The target was anhydro-N-acetylmuramic acid kinase from Mergibacter septicus, represented by a sequence that may be a single domain.

Target: MNKRLLLLLEQLEATMQRLDIWQIDSPSFDALSSTQPFALDHLTATEWLQWIFIPKLRGLATQKQPLPSKIAVTPYLEEACKERDYLAELLPAVAAIETFLLSASNPEDEV

Starting minibinder, 63 residues: SEEFERRLEALRGASDETYEFYADLYFPMMMAARLRGDDEAYRELRREKEEFIRFVEEEKRRR

The two are predicted to dock like this:
């Protein structure tokens, strides 16, 4: 179960690296970010994926924590990245994770 | 809402890392609402996030 999610996260990371939208260094100074726990509004959509979504979801999957069943990341990406040439390849990688989470919480609904 | 209450019940006793991630998931929903100009959806999501944060504070206090 969690192995598949971890694989999908690895595939999303690899996709972002291939598309050259994976950053080496954090987009903000960590000391400033730690004093403003609600400062996520300063992140771009791809920064949010790389620095928030991927590492935290990986952590939950590794620790067998409750996973969310329905998340709405792809609608945000569609609006925030609609002018970017990478969206066509990024969107399916994120959607695969959303589909997995939904089907894992409702296995009977995915017949 | 009933869906929100079921989410809270499922998160009883969860780790701080889990609480942070669930709080972070409001960001894309709120940004999507802002980008489409849906101010009411944005405010409802913000209110729900604030209620979620209060739940987390109460859970940490019960430890």
């Amino acid at each position: 179960m969690n192995k598949r999610l971890l694989l999908l996260l690895e595939q999303l990371e690899a996709t972002m690296q291939r598309l050259d939208i994976w950053q080496i260094d954090s987009p903000s100074f960590d000391a400033l970010s730690s004093t403003q726990p609600f400062a996520l509004d300063h992140l771009t959509a791809t920064e949010w994926l790389q620095w928030i979504f991927i590492p935290k979801l990986r952590g939950l999957a590794t620790q067998k924590q409750p996973l969310p069943s329905k998340i709405a990341v792809t609608p945000y990406l569609e609006e925030a990245c609609k002018e970017r040439d990478y969206l066509a390849e990024l969107l399916p990688a994120v959607a695969a994770i959303e589909t997995f989470l939904l089907s894992a919480s409702n296995p009977e609904d995915e017949v | 809402s009933e869906e929100f209450e079921r989410r809270l019940e499922a998160l009883r006793g969860a780790s701080d890392e889990t609480y942070e991630f669930y709080a972070d998931l409001y960001f894309p929903m709120m940004m999507a609402a802002r980008l489409r100009g849906d101010d009411e959806a944005y405010r409802e999501l913000r209110r729900e996030k604030e209620e979620f944060i209060r739940f987390v504070e109460e859970e940490k206090r019960r430890r």

The site was largely helical and nonpolar, including the target's Trp48, Phe53, Leu57 and Tyr76, with a loop running from Gln65 to Ala72. The binder engaged it mainly through its second helix. Each trial mutated the incumbent, the best design so far, which was replaced only when bettered. All structures and outcomes were computed rather than measured, and real binding may differ.

## Trial 1

With S15N/F27R applied, contact with the target was predicted to weaken. The binder's Asn15 kept a backbone hydrogen bond to target Gln65. Phe27 had rested against the target's Leu40, Asp41, Trp48 and Tyr76, whereas arginine kept Trp48 and hydrogen-bonded to Tyr76 and nearby backbone. These polar bonds may not have repaid the lost packing.

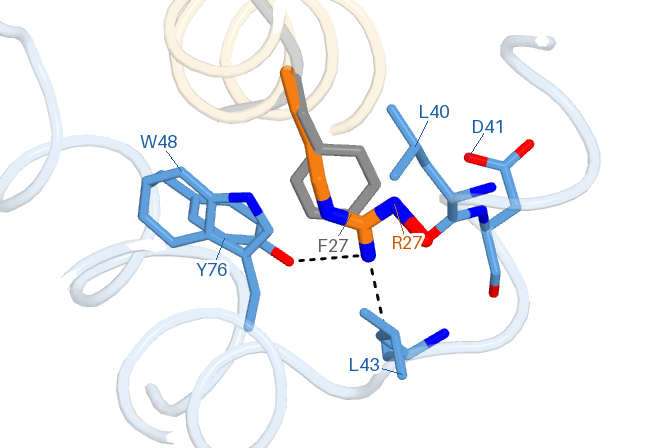
F27R beside target Leu40, Trp48 and Tyr76, with the old side chain gray, the new orange and target residues blue. Dashes in these pictures mark polar contacts in a single prediction; a bond that most other predictions lack is treated as absent in the text.

## Trial 2

Grafting F21M/F27R onto the incumbent greatly loosened its modelled grip. No reliable binding arrangement emerged. Since F27R had been less damaging in trial 1, suspicion fell on the loss of the binder's Phe21, which had nestled among target Phe53, Lys56, Leu57, Leu60 and Pro68.

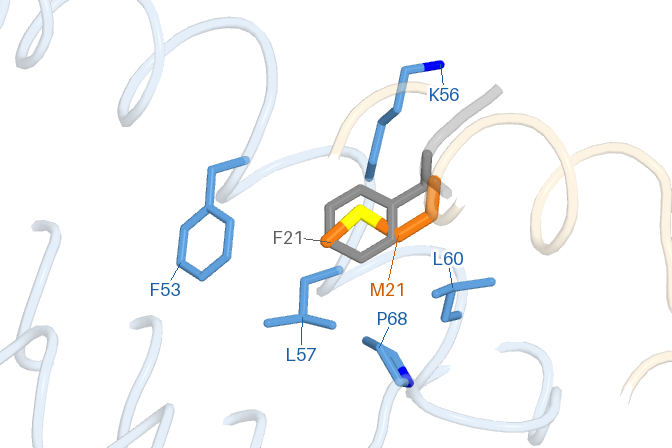
F21M with target Phe53, Leu57 and Pro68.

## Trial 3

The L11A/L35Y variant was predicted to bind worse. Shortening Leu11 in the binder's first helix removed its contact with target Pro66. Tyr35 met the same target residues as leucine, Tyr76, Glu79 and Ala80, so its bulk reached nothing new.

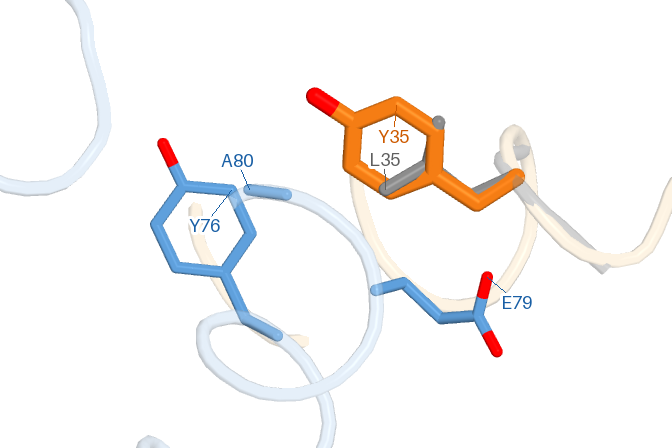
L35Y with target Tyr76, Glu79 and Ala80.

## Trial 4

After F21M/F27Y, predicted recognition of the target deteriorated sharply. The binder's Met21 no longer reached target Pro68, and Ser15 lost its backbone bond to target Gln65. Tyr27 retained most of phenylalanine's contacts and hydrogen-bonded to the target's Leu43 backbone, making methionine the likelier liability.

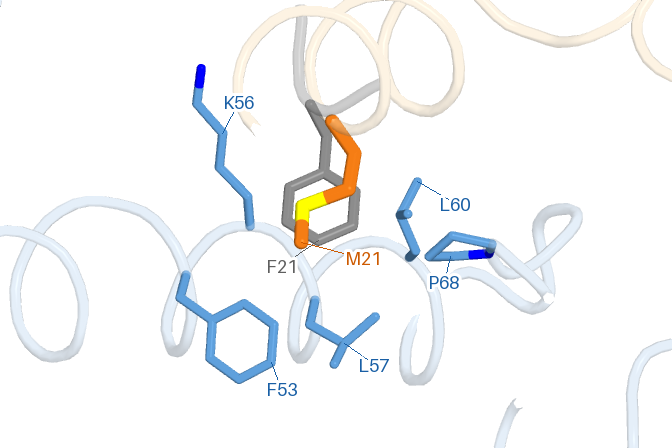
F21M with target Phe53, Leu60 and Pro68.

## Trial 5

With A14S/A32L adopted, the target was expected to be held more tightly. The binder's Ala32 had touched only target Tyr76, while leucine also reached Pro75 and Glu79. Loop position 14 merely grazed the target before and after, so the larger nonpolar side chain probably supplied the gain, despite contacts lost at binder positions 11, 15 and 18. Both mutations were carried forward.

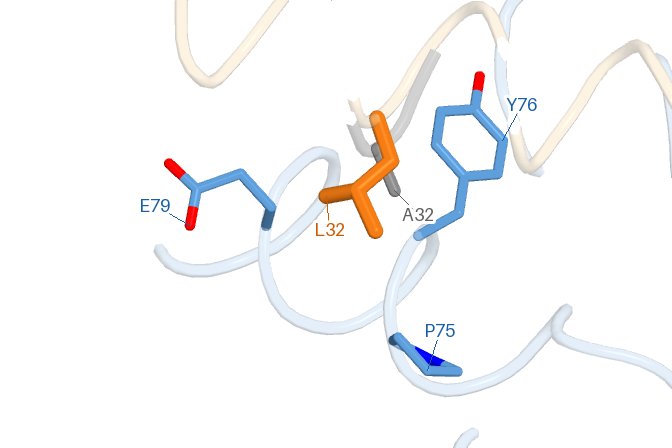
A32L with target Pro75, Tyr76 and Glu79.

## Trial 6

T18V/M31F yielded a binder predicted to grip much less firmly. Its Val18 traded threonine's hydrogen bond to target Gln65 for nonpolar contact. Phe31 met target Tyr76 as methionine had, but the binder's Pro28 and Leu35 lost contacts, suggesting that the rigid ring disturbed the helix's seating.

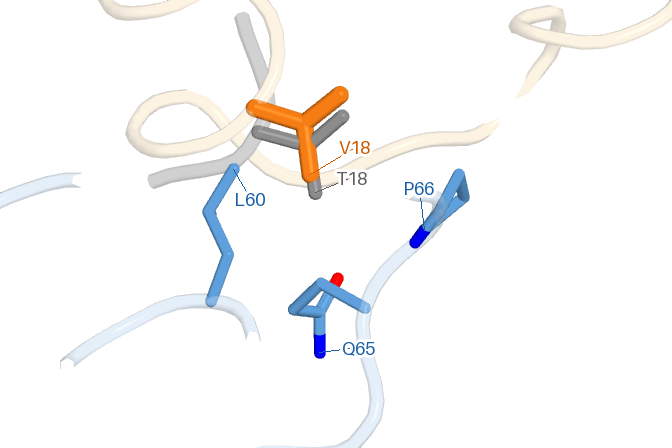
T18V with target Leu60, Gln65 and Pro66.

## Trial 7

When T18V/Y22F was applied, modelled contact strengthened. The binder's Val18 gave up the hydrogen bond but lay against target Gln65 and Pro66. Phe22, lacking tyrosine's hydroxyl, added target Leu67 to the existing Pro68 contact. This proline-rich loop apparently suited nonpolar partners, and M31F now looked the likelier fault in trial 6. The variant became the incumbent.

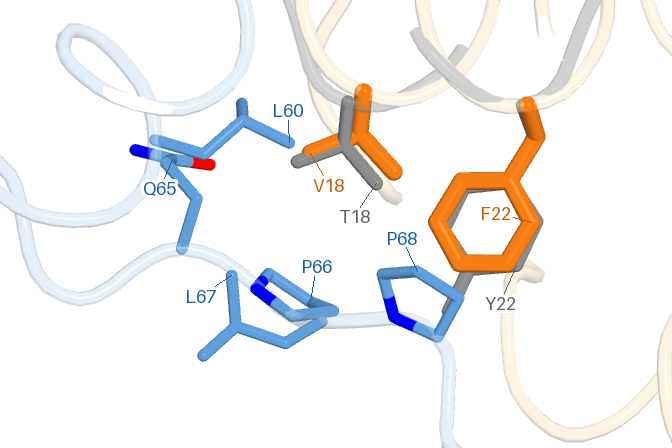
T18V and Y22F with target Gln65, Pro66, Leu67 and Pro68.

## Trial 8

Introducing F22Y/F27L loosened the predicted grip. Restoring the hydroxyl at binder position 22 forfeited target Leu67, while Leu27 kept phenylalanine's contacts with target Leu40, Trp48 and Tyr76. This supported a preference for phenylalanine at 22 without isolating it.

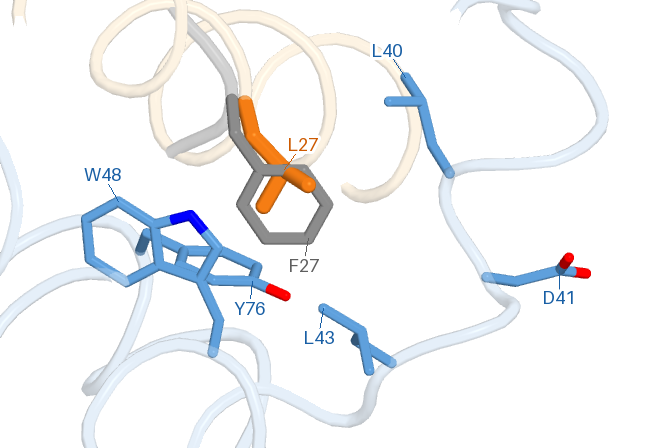
F27L with target Leu40, Trp48 and Tyr76.

## Trial 9

The M31R/L32K variant was expected to bind far worse. The binder's Met31 and Leu32 had both covered target Tyr76, and with positive charges in their place no dependable complex was obtained. Burying charge against that ring and the neighbouring Pro75 was probably costly.

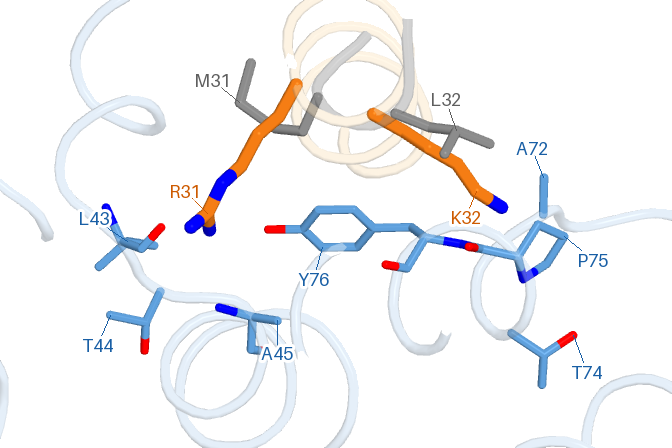
M31R and L32K laid onto the earlier design's pose, near target Pro75 and Tyr76.

## Trial 10

With F21L/L35P, computed recognition deteriorated greatly. The binder's Leu21 fell short of target Phe53. Pro35 scarcely reached target Glu79 and abandoned Tyr76 and Ala80, while Leu32 also lost Tyr76. Proline, which lacks a backbone amide hydrogen, may have distorted the helix.

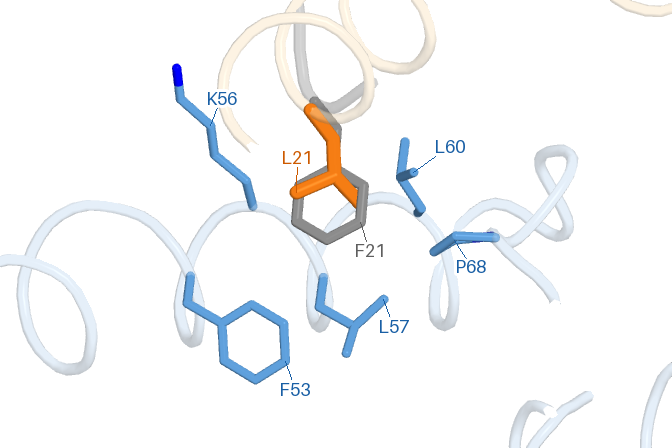
F21L with target Phe53, Leu57 and Pro68.

## Trial 11

Under S14Y/F22V, the target was predicted to be held more weakly. The binder's Tyr14 settled against target Pro66 and Val111, but Val22 lost phenylalanine's hold on target Leu67 and Pro68. Valine was presumably too short to reach the loop.

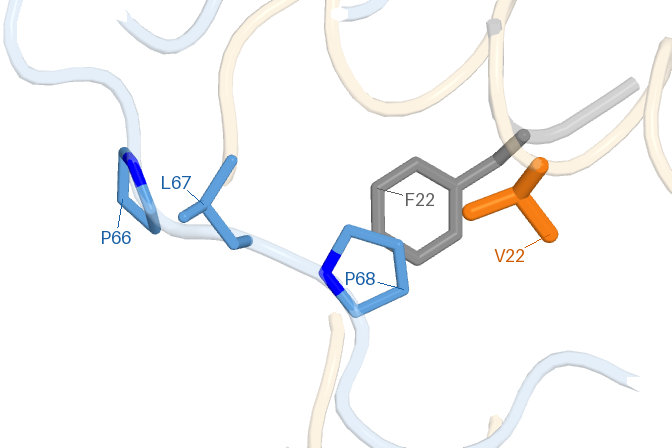
F22V with target Pro66, Leu67 and Pro68.

## Trial 12

L25F/L32V gave a binder whose modelled grip was far less firm. No trustworthy pose was found. Its Leu25 had fitted against target Pro68 and Ile71, where a ring may have been too large, and valine at 32 offered less reach and poorer helix propensity than leucine. Either could have been responsible.

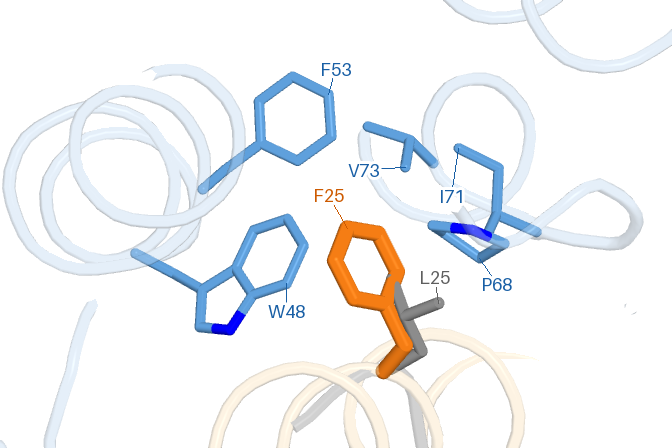
L25F with target Phe53, Pro68 and Ile71.

## Trial 13

On applying A10S/P28S, predicted contact weakened markedly. The binder's Pro28 had sat against target Trp48, Val73 and Tyr76. The pose now shifted: Ser28 met target Pro37 and Phe38, Ser10 newly touched Pro66, and the binder's Phe21 lost target Phe53. The proline ring had probably helped to fix the helix in place.

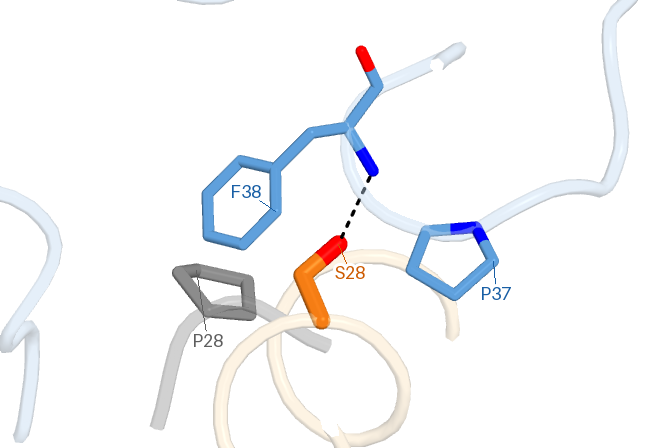
P28S with target Pro37 and Phe38, the old binder laid onto the new pose.

## Trial 14

Grafting on V18L/L35R loosened the computed grip considerably. The binder's Leu18 exchanged target Gln65 for Leu60, and Arg35 lost target Tyr76. Arginine formed no salt bridge with the adjacent target Glu79, so its charge seemingly brought no compensation.

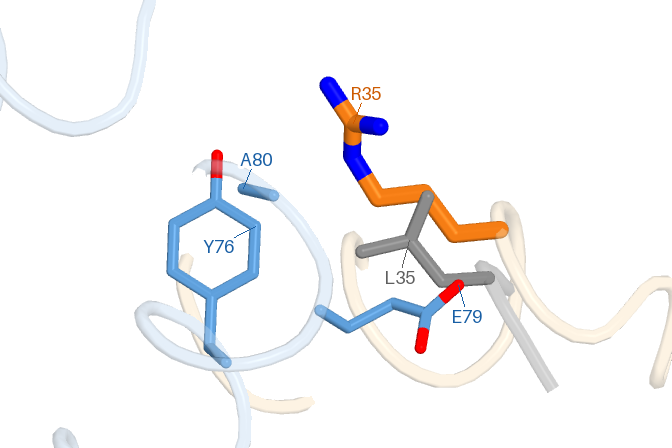
L35R with target Tyr76, Glu79 and Ala80.

## Trial 15

The F21Y/L35Y variant was predicted to bind much worse. The binder's Tyr21 lost target Lys56 and brought a hydroxyl into mostly nonpolar surroundings. Tyr35 kept leucine's partners, but Phe22 lost target Leu67 and Leu32 lost target Tyr76, as though the larger side chains had unseated the helix.

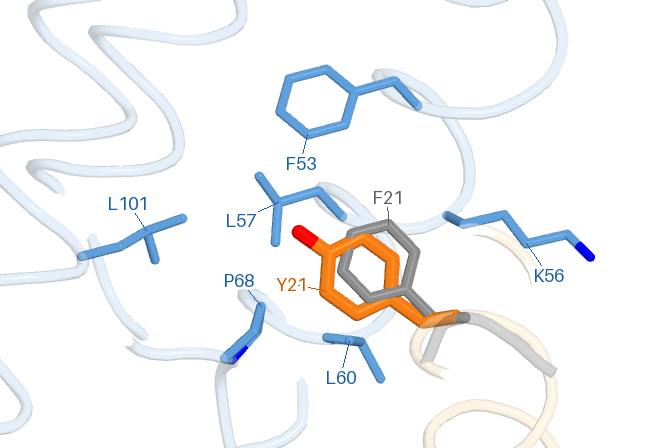
F21Y with target Phe53, Lys56 and Leu57.

## Trial 16

After E17Y/L25A, expected recognition fell steeply. The binder's Tyr17, replacing a marginal glutamate, hydrogen-bonded to the target's Pro55 and Lys56 backbone and lay along Gly59 and Leu60. Ala25, however, lost target Pro68 and only brushed Ile71. The resulting central gap probably outweighed the peripheral gains.

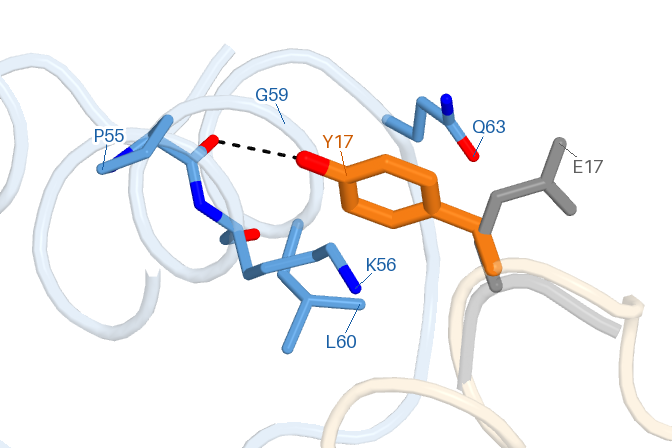
E17Y with target Pro55, Lys56, Gly59 and Leu60.

## Trial 17

With F21Y/F22I, the modelled hold on the target was weaker. The binder's Tyr21 again missed target Lys56, Ile22 gave up target Leu67, and Leu25 lost target Pro68. The binder's Arg7 also approached target Lys70, a potentially repulsive pairing.

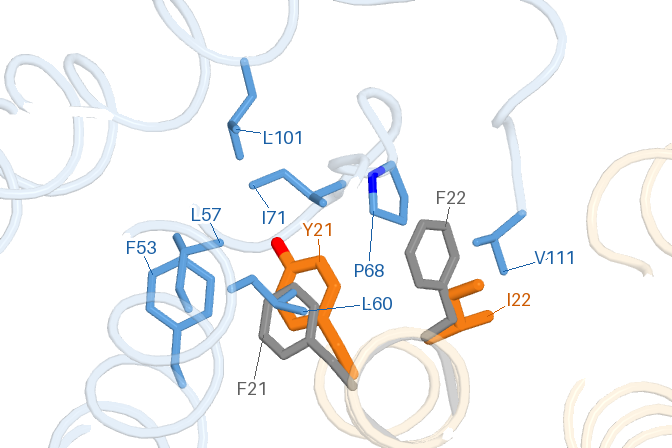
F21Y and F22I with target Phe53, Leu57 and Pro68.

## Trial 18

F27T/K49R yielded a binder predicted to grip about as firmly as the incumbent. Its Thr27 kept target Leu40 and Trp48 but lost Tyr76, while Arg49, in the third helix, rested on target Pro37, which lysine had only skimmed. Either the ring at 27 was dispensable or arginine offset its loss. Neither mutation was retained.

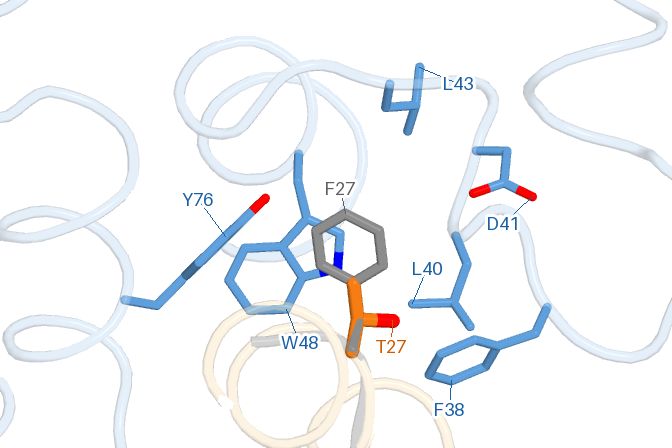
F27T with target Leu40, Trp48 and Tyr76.

## Trial 19

When A10E/L32A was applied, predicted contact weakened greatly. Binder position 10 made no lasting contact with either side chain, whereas Ala32 surrendered target Pro75 and Glu79. This mirrored trial 5 and again pointed to leucine, although an indirect effect of the glutamate was not excluded.

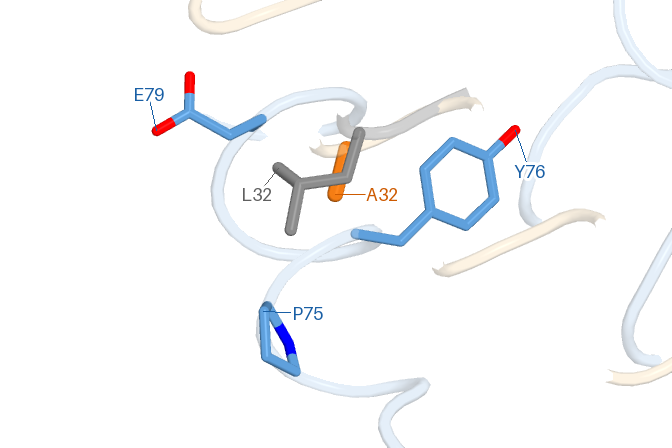
L32A with target Pro75, Tyr76 and Glu79.

## The resulting design and its interface

The best design was that of trial 7, carrying A14S/T18V/Y22F/A32L. It was predicted to bind far better than the starting design, with a confidently modelled interface.

Final sequence: SEEFERRLEALRGSSDEVYEFFADLYFPMMMLARLRGDDEAYRELRREKEEFIRFVEEEKRRR

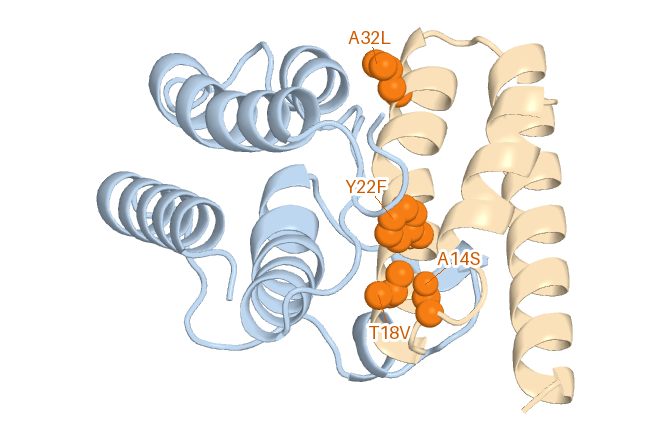
The final complex, with the target pale blue, the binder pale orange and side chains that differ from the start as orange spheres.

The predictions favored a helix with a closely fitted nonpolar face, although paired mutations left individual contributions uncertain. On the binder, they favored Phe21 against the target's Phe53 and Leu57, with Val18, Phe22 and Leu25 along the target's loop. Further along, Pro28, Met31, Leu32 and Leu35 surrounded target Tyr76. Position 27 appeared more tolerant, accepting threonine when accompanied by K49R. Polar contacts completed the interface, with binder Ser15 hydrogen-bonded to target Gln65, and binder Asp24 and Arg34 forming salt bridges to target Lys56 and Asp41, respectively.

The predictions disfavored variants that replaced Phe21, shortened positions 22, 25 or 32, put aromatic rings at 25, 31 or 35, or exchanged Pro28 for serine. They also counted against proline at 35 and positive charge around target Tyr76. New peripheral contacts did not rescue designs that had lost this central packing.